# Mutating a nanobody against a SWIM-type domain-containing protein

The target is a SWIM-type domain-containing protein from Desulfobacterales.

Target sequence: MTLSDNPFKELTWVDLMLWTNKRTVAAGKTFFQTKKVRQLAMTRTGGILAWVDAEEPFATRVEYNEGDLIAECTCQPLGNACIHAIAVIIEYIAHLKKQLDVPVAPPNDERFYLL

Starting nanobody, numbered sequentially rather than by an antibody scheme: EVQLVESGGGLVQAGDSLRLSCTASGRTDSIKTMAWFRQAPGKEREFVSVINVASGETDYADSVRGRFSISADSAKNTVYLQMNSLKPEDTAVYYCAVQVRFYPHLWYRPEKYDHWGQGTQVTVSS

Predicted complex (target, then binder):
């Protein structure tokens, strides 16, 4: 199986660990489990966007660029991705598994300007 | 642009250990992952192990898990494959490969790797 209609759906825990590391994945899972991800939305390019509540709300965007997984967050992470990006991915996969709709963010969404 | 040279192959007995090296040169700052593949005569090239060169995170094919260990020395642009408890079934040409993009769950696919070494022969006699 080469590609799926939704590449986020095919992500595994090993993928996320190789992308970042074990500690980042564990922390991101905790943020998901404690319901820190809010206002999940799609971007026009098929990416995902959310607020993640930590010491302050962080705007987080994750998208594929020609197969490469790219994350941006207002926490200004040093590596490939932060714990917030992991949490957003898990939240999105959970939405897909429950067949819940994820709205498309409007063009004036403030998170686009913060990122 | 990235060039890879493997070394360390040879003829060993079952149960022995062997360490392969893969040294990268050229545009090494673009490398995201390095992997080992192997190919036995008449078989398809198969995934052995992968490492994220920045984080050090690794994964292995089930057939080598617990026996093989991949590591990196970034100062030398070199990746190693420590092969312990070798079996005749491990006999193959071992290839080093690199990706300059991260392709989730596709790192076991040889066609997703951008640059390859020439290979080094490992032969394990019973």
């Amino acid at each position: 199986m080469t590609l799926s209609d939704n590449p986020f759906k095919e992500l595994t825990w090993v993928d996320l660990m190789l992308w970042t590391n074990k500690r980042t994945v564990a922390a991101g899972k905790t943020f998901f489990q404690t319901k820190k991800v809010r206002q999940l939305a799609m971007t026009r390019t098929g990416g995902i966007l959310a607020w993640v509540d930590a010491e302050e709300p962080f705007a987080t965007r994750v998208e594929y660029n020609e197969g490469d997984l790219i994350a941006e967050c207002t926490c200004q992470p040093l590596g490939n991705a932060c714990i917030h990006a992991i949490a957003v991915i898990i939240e999105y996969i959970a939405h897909l598994k429950k067949q819940l709709d994820v709205p498309v963010a409007p063009p004036n969404d403030e998170r686009f300007y913060l990122l | 642009e990235v060039q890879l040279v493997e070394s360390g192959g040879g003829l060993v007995q079952a149960g022995d250990s062997l360490r392969l090296s893969c040294t990268a040169s050229g545009r090494t700052d673009s490398i995201k992952t390095m992997a080992w593949f192997r190919q036995a005569p008449g078989k398809e090239r198969e995934f052995v192990s992968v490492i994220n060169v920045a984080s050090g995170e690794t994964d292995y094919a089930d057939s080598v898990r617990g026996r093989f260990s991949i590591s990196a020395d970034s100062a030398k642009n070199t990746v190693y494959l420590q092969m312990n408890s070798l079996k005749p079934e491990d006999t193959a040409v071992y290839y080093c490969a690199v990706q300059v993009r991260f392709y989730p769950h596709l790192w076991y696919r040889p066609e997703k790797y951008d640059h390859w070494g020439q290979g080094t022969q490992v032969t394990v006699s019973s």

All structures and effects described here are predictions from a structural model, plausible but not checked by experiment.

Trial 1. Problem: What does F102K, in the nanobody's CDR3, do to the starting design? Solution: Predicted affinity decreases, so the start remains the running best. Phe102 lies against target Leu18 and Trp19, and its backbone hydrogen-bonds to target Asp68. The lysine variant cannot be placed reliably, but a charged chain is probably a poor partner for those two hydrophobic residues.

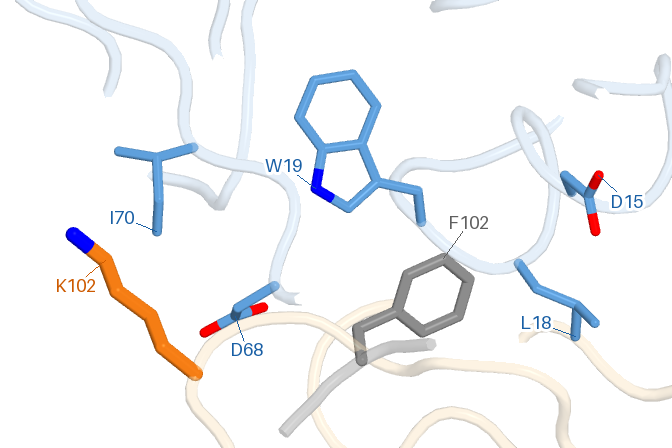
F102K laid onto the earlier design's pose, with the old side chain gray, the new one orange, and target residues including Leu18, Trp19 and Asp68 blue. These views use one predicted model apiece and draw its polar contacts as dashes; the text goes by what most predictions agree on, which may be fewer bonds.

Trial 2. Problem: How does S55N in CDR2 fare? Solution: Predicted affinity is lower, and serine stays. Ser55 hydrogen-bonds to the backbone of target Thr20. Asparagine is also polar but needs more room; since the variant's pose is uncertain, the contacts cannot show whether that is the cause.

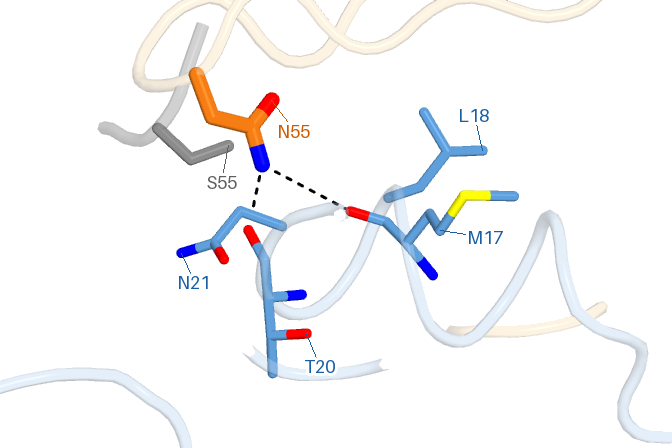
S55N beside target Met17, Leu18, Thr20 and Asn21.

Trial 3. Problem: What happens when K32F in CDR1 and E57D in CDR2 are made together? Solution: Predicted affinity increases greatly, and both mutations enter the running best. Lys32 has no steady partner, whereas Phe32 rests against target Trp19 and Asn80, plausibly helping to bury the tryptophan ring. The shorter Asp57 gives up glutamate's contacts with target Leu18 and Asn21 but keeps Met17, Lys22 and the hydrogen bond to the Lys22 backbone. Elsewhere, binder Phe102 gains contact with target Asp15, and binder Ser55 loses its hydrogen bond. This trial alone cannot divide the credit between the mutations.

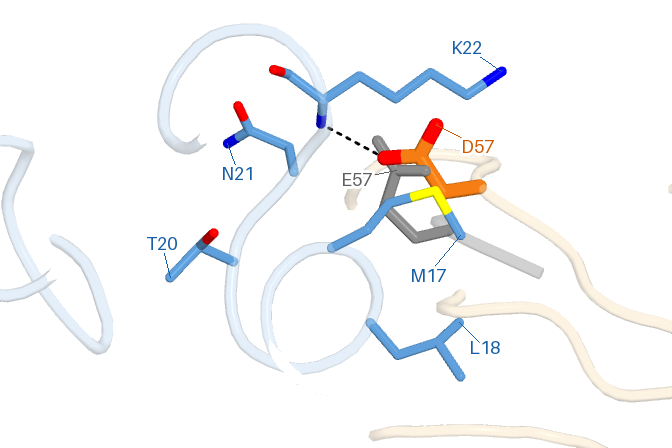
E57D with target Met17, Leu18, Asn21 and Lys22.

Trial 4. Problem: Y103H exchanges one aromatic ring for another in CDR3. What follows? Solution: Predicted affinity is far lower than for the running best, so tyrosine is kept. Tyr103 lies over Gly67 and Asp68 of the target. The histidine variant has no dependable pose; its smaller, more polar ring may cover the exposed backbone around glycine less well.

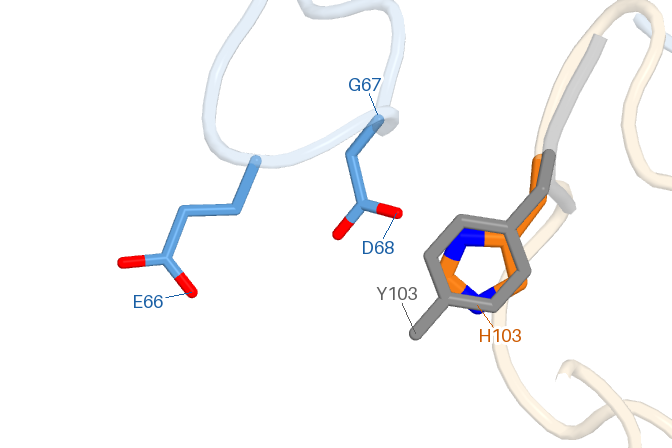
Y103H near target Glu66, Gly67 and Asp68.

Trial 5. Problem: What is the effect of W107R in CDR3? Solution: Predicted affinity decreases sharply, and the mutation is dropped. Trp107 touches Val14 and Leu18 on a target helix and hydrogen-bonds to Asp15. Arg107 reaches the same residues, now forming a salt bridge with Asp15. Nearby, binder His105 gains contact with target Pro7 and Tyr64 but loses its hydrogen bond to the Glu10 backbone. The salt bridge apparently cannot make up for that change and the loss of a broad ring over hydrophobic side chains.

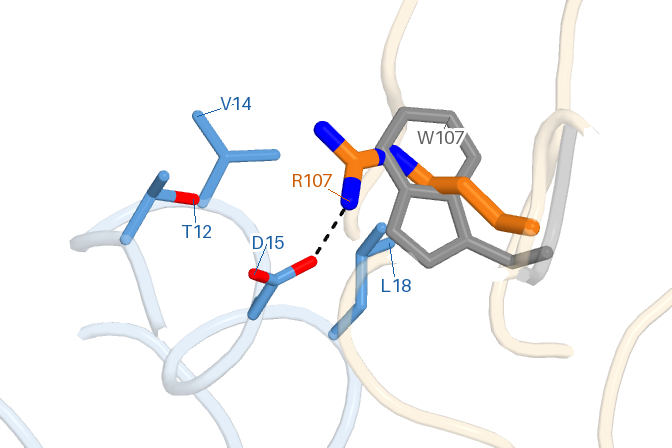
W107R facing target Val14, Asp15 and Leu18.

Trial 6. Problem: How does the design respond to H105R, also in CDR3? Solution: Predicted affinity increases, giving a new running best. His105 contacts target Glu10 and Leu11, hydrogen-bonds to the Glu10 backbone, and bonds to Asp15 through both backbone and side chain. Arg105 keeps these partners, now lying along Asp15 and forming a salt bridge with it, while binder Phe102 loses touch with that aspartate. The charge pair probably helps here because it comes with the surrounding contacts largely intact.

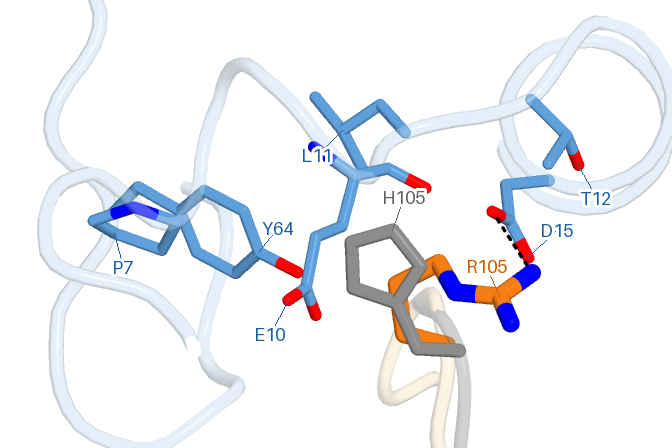
H105R among target Glu10, Leu11, Asp15 and Tyr64.

Trial 7. Problem: F32W enlarges the ring in CDR1. What is the result? Solution: Predicted affinity is about the same, and the running best keeps Phe32. Tryptophan preserves the contacts with target Trp19 and Asn80 and adds a hydrogen bond to the Leu18 backbone, while binder Tyr103 loses contact with target Asp68. Gain and loss may cancel, and either ring seems to suit the site.

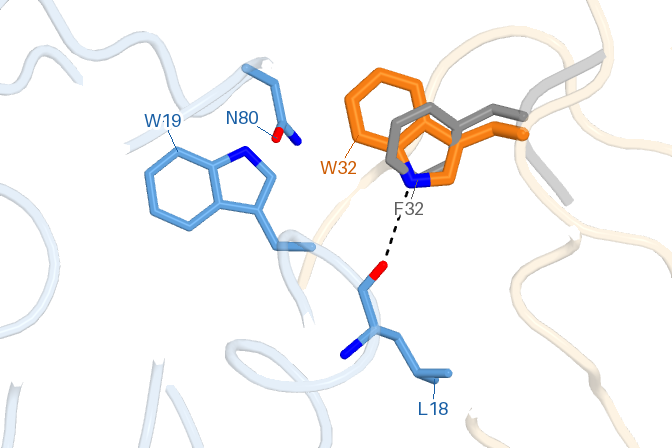
F32W beside target Leu18, Trp19 and Asn80.

Trial 8. Problem: What does D57Y do in CDR2? Solution: Predicted affinity is much lower, so Asp57 stays. Tyrosine still touches target Met17 and Lys22 and adds Leu18, and binder Phe102 regains target Asp15. However, the hydrogen bond to the Lys22 backbone disappears. Both glutamate and aspartate make that bond, which suggests that an acidic acceptor near this lysine is worth more than extra packing.

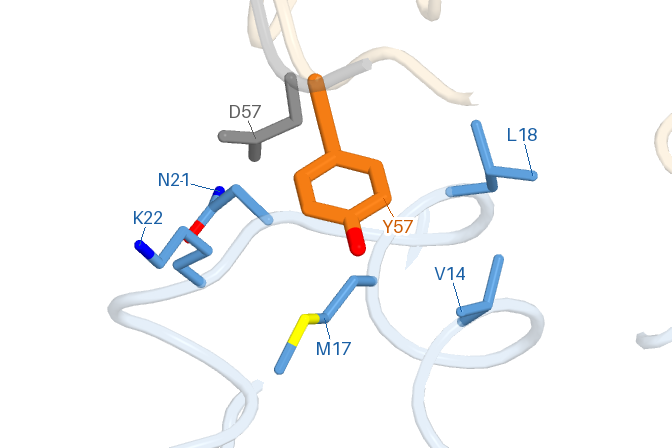
D57Y with target Met17, Leu18 and Lys22.

Trial 9. Problem: How does T58W, at the next CDR2 position, compare with the running best? Solution: Predicted affinity is essentially unchanged, and threonine is retained. Both side chains only graze target Met17 and Leu18, so the added bulk seems to find nothing to grip.

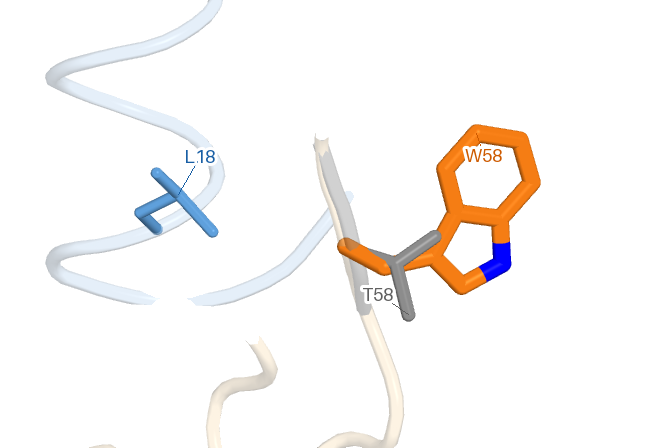
T58W near target Leu18.

Trial 10. Problem: What comes of F102T in CDR3? Solution: Predicted affinity decreases steeply, leaving the running best as it is. Phe102 covers target Leu18 and Trp19, and with threonine the model settles on no reliable arrangement. Threonine is uncharged, so the problem it shares with lysine is probably the missing large hydrophobic ring.

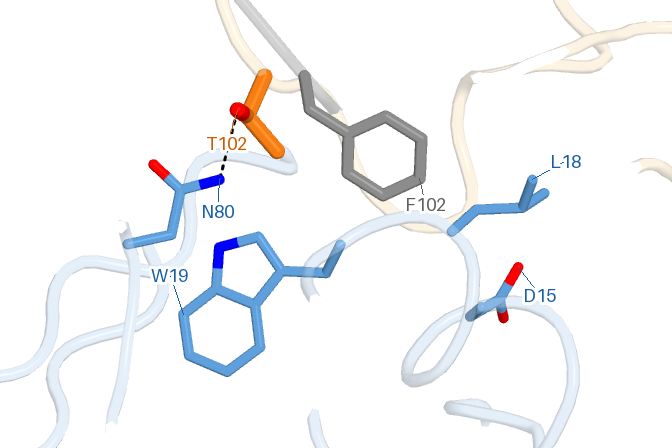
F102T with target Asp15, Leu18, Trp19 and Asn80.

Trial 11. Problem: What is the combined effect of S55A in CDR2 and F102E in CDR3? Solution: Predicted affinity is far lower, and neither mutation is kept. Ser55 by now only brushes target Thr20 and Asn21, while Phe102 sits against Leu18 and Trp19. The variant's placement is uncertain. Losing the ring is the likelier cause, given the other mutations at 102, but S55A is not tested alone.

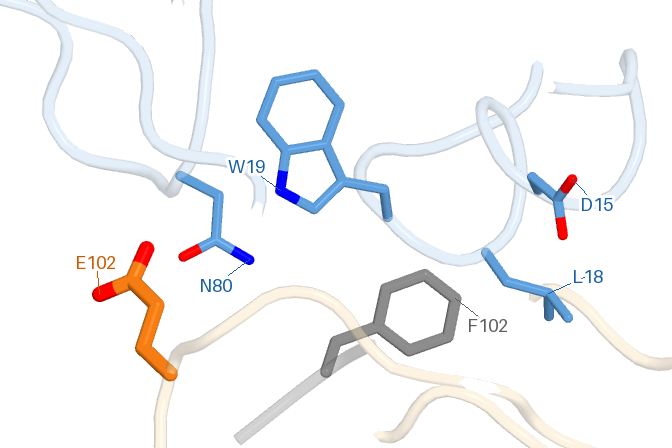
F102E laid onto the earlier design's pose, with target Asp15, Leu18, Trp19 and Asn80.

Trial 12. Problem: How does Y103P in CDR3 turn out? Solution: Predicted affinity decreases greatly, and Tyr103 remains. No trustworthy pose shows what becomes of its contacts with target Gly67 and Asp68. Like histidine, proline may offer too little surface there, and it could also distort the loop by restricting the backbone.

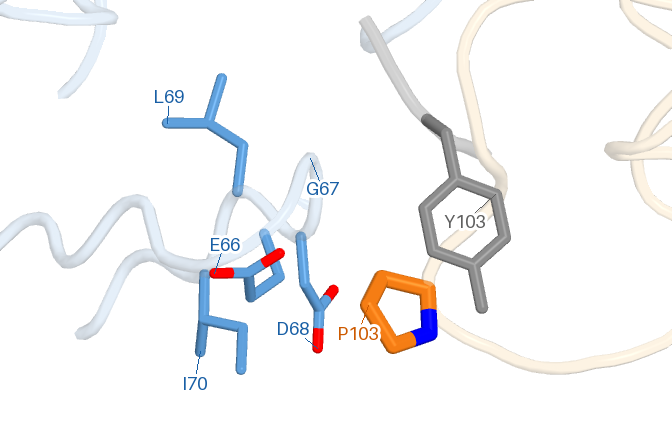
Y103P laid onto the earlier design's pose, with target Glu66 through Ile70.

Trial 13. Problem: F32L puts an aliphatic side chain in CDR1. What happens? Solution: Predicted affinity is much lower, so the mutation is discarded. Phe32 meets both Trp19 and Asn80 of the target, whereas leucine loses Trp19 and scarcely reaches Asn80. Hydrophobicity alone appears insufficient without the reach and flat face that phenylalanine and tryptophan share.

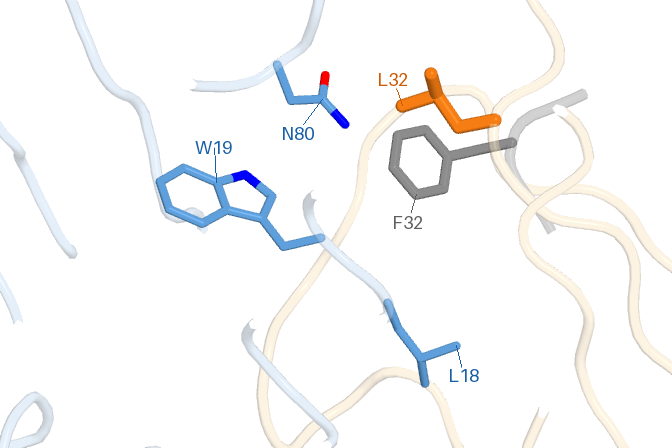
F32L beside target Leu18, Trp19 and Asn80.

Trial 14. Problem: What is the effect of P104A in CDR3? Solution: Predicted affinity is higher, and this variant becomes the running best. Pro104 contacts target Leu11, Asp15 and Leu69, and its backbone hydrogen-bonds to Tyr64. Ala104 nestles against Asp15, Tyr64 and Leu69 and instead bonds backbone to backbone with target Gly67. Binder Phe102 also recovers its contact with Asp15. Alanine has the backbone NH that proline lacks, and more freedom, which may let the two loops pair.

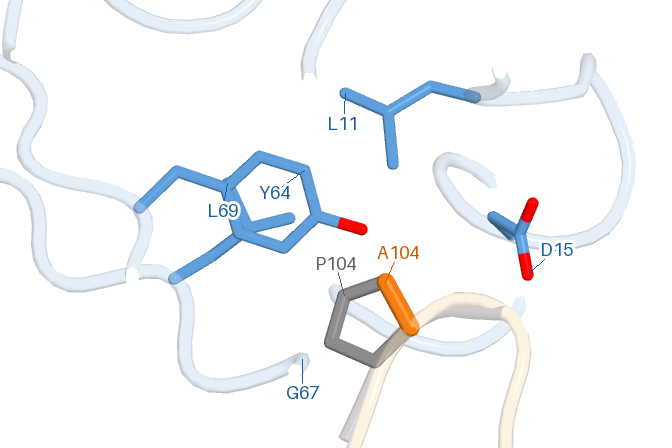
P104A among target Leu11, Asp15, Tyr64, Gly67 and Leu69.

Trial 15. Problem: F32K restores the starting residue in CDR1. How does it fare? Solution: Predicted affinity decreases, and Phe32 is kept. Lysine gives up the ring's contact with target Trp19 and only skims Asn80. This reversal isolates position 32 and supports a contribution from K32F in trial 3, though the separate effect of E57D remains unknown.

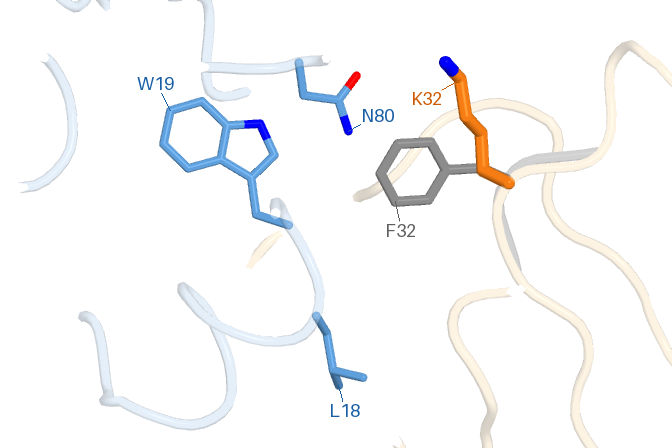
F32K beside target Leu18, Trp19 and Asn80.

The best design overall comes from trial 14 and carries K32F, E57D, P104A and H105R. Its predicted affinity is far higher than that of the start, and its interface is modelled with confidence.

Final sequence: EVQLVESGGGLVQAGDSLRLSCTASGRTDSIFTMAWFRQAPGKEREFVSVINVASGDTDYADSVRGRFSISADSAKNTVYLQMNSLKPEDTAVYYCAVQVRFYARLWYRPEKYDHWGQGTQVTVSS

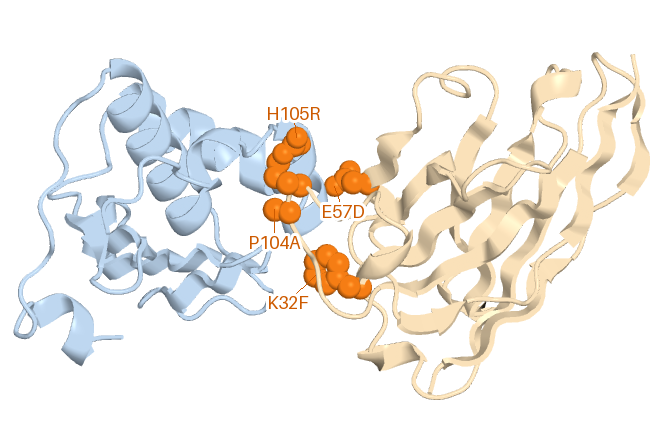
The whole final complex, with the target pale blue, the binder pale orange, and side chains that differ from the start as orange spheres.

Against this target, the predictions favor aromatic cover for its helical residues Val14, Leu18 and Trp19, supplied by binder Phe102, Trp107 and either phenylalanine or tryptophan at 32. Along target Gly67 to Leu69, they favor binder Tyr103 beside a small Ala104 whose backbone can pair with the target's. Charge is favored at particular sites: binder Arg105 against target Asp15, and an acidic residue at 57 bonded to the target's Lys22 backbone.

Binder Val50 and Asn52 on target Leu18, Asp59 on target Val14, and Arg101 in a salt bridge with target Asp68 also belong to the modelled interface, but no trial tests them. Extra bulk at binder position 58 brings no predicted gain. The predictions argue against lysine, threonine and probably glutamate at 102, histidine or proline at 103, leucine or lysine at 32, asparagine at 55, tyrosine at 57, and arginine at 107, even though it offers a salt bridge.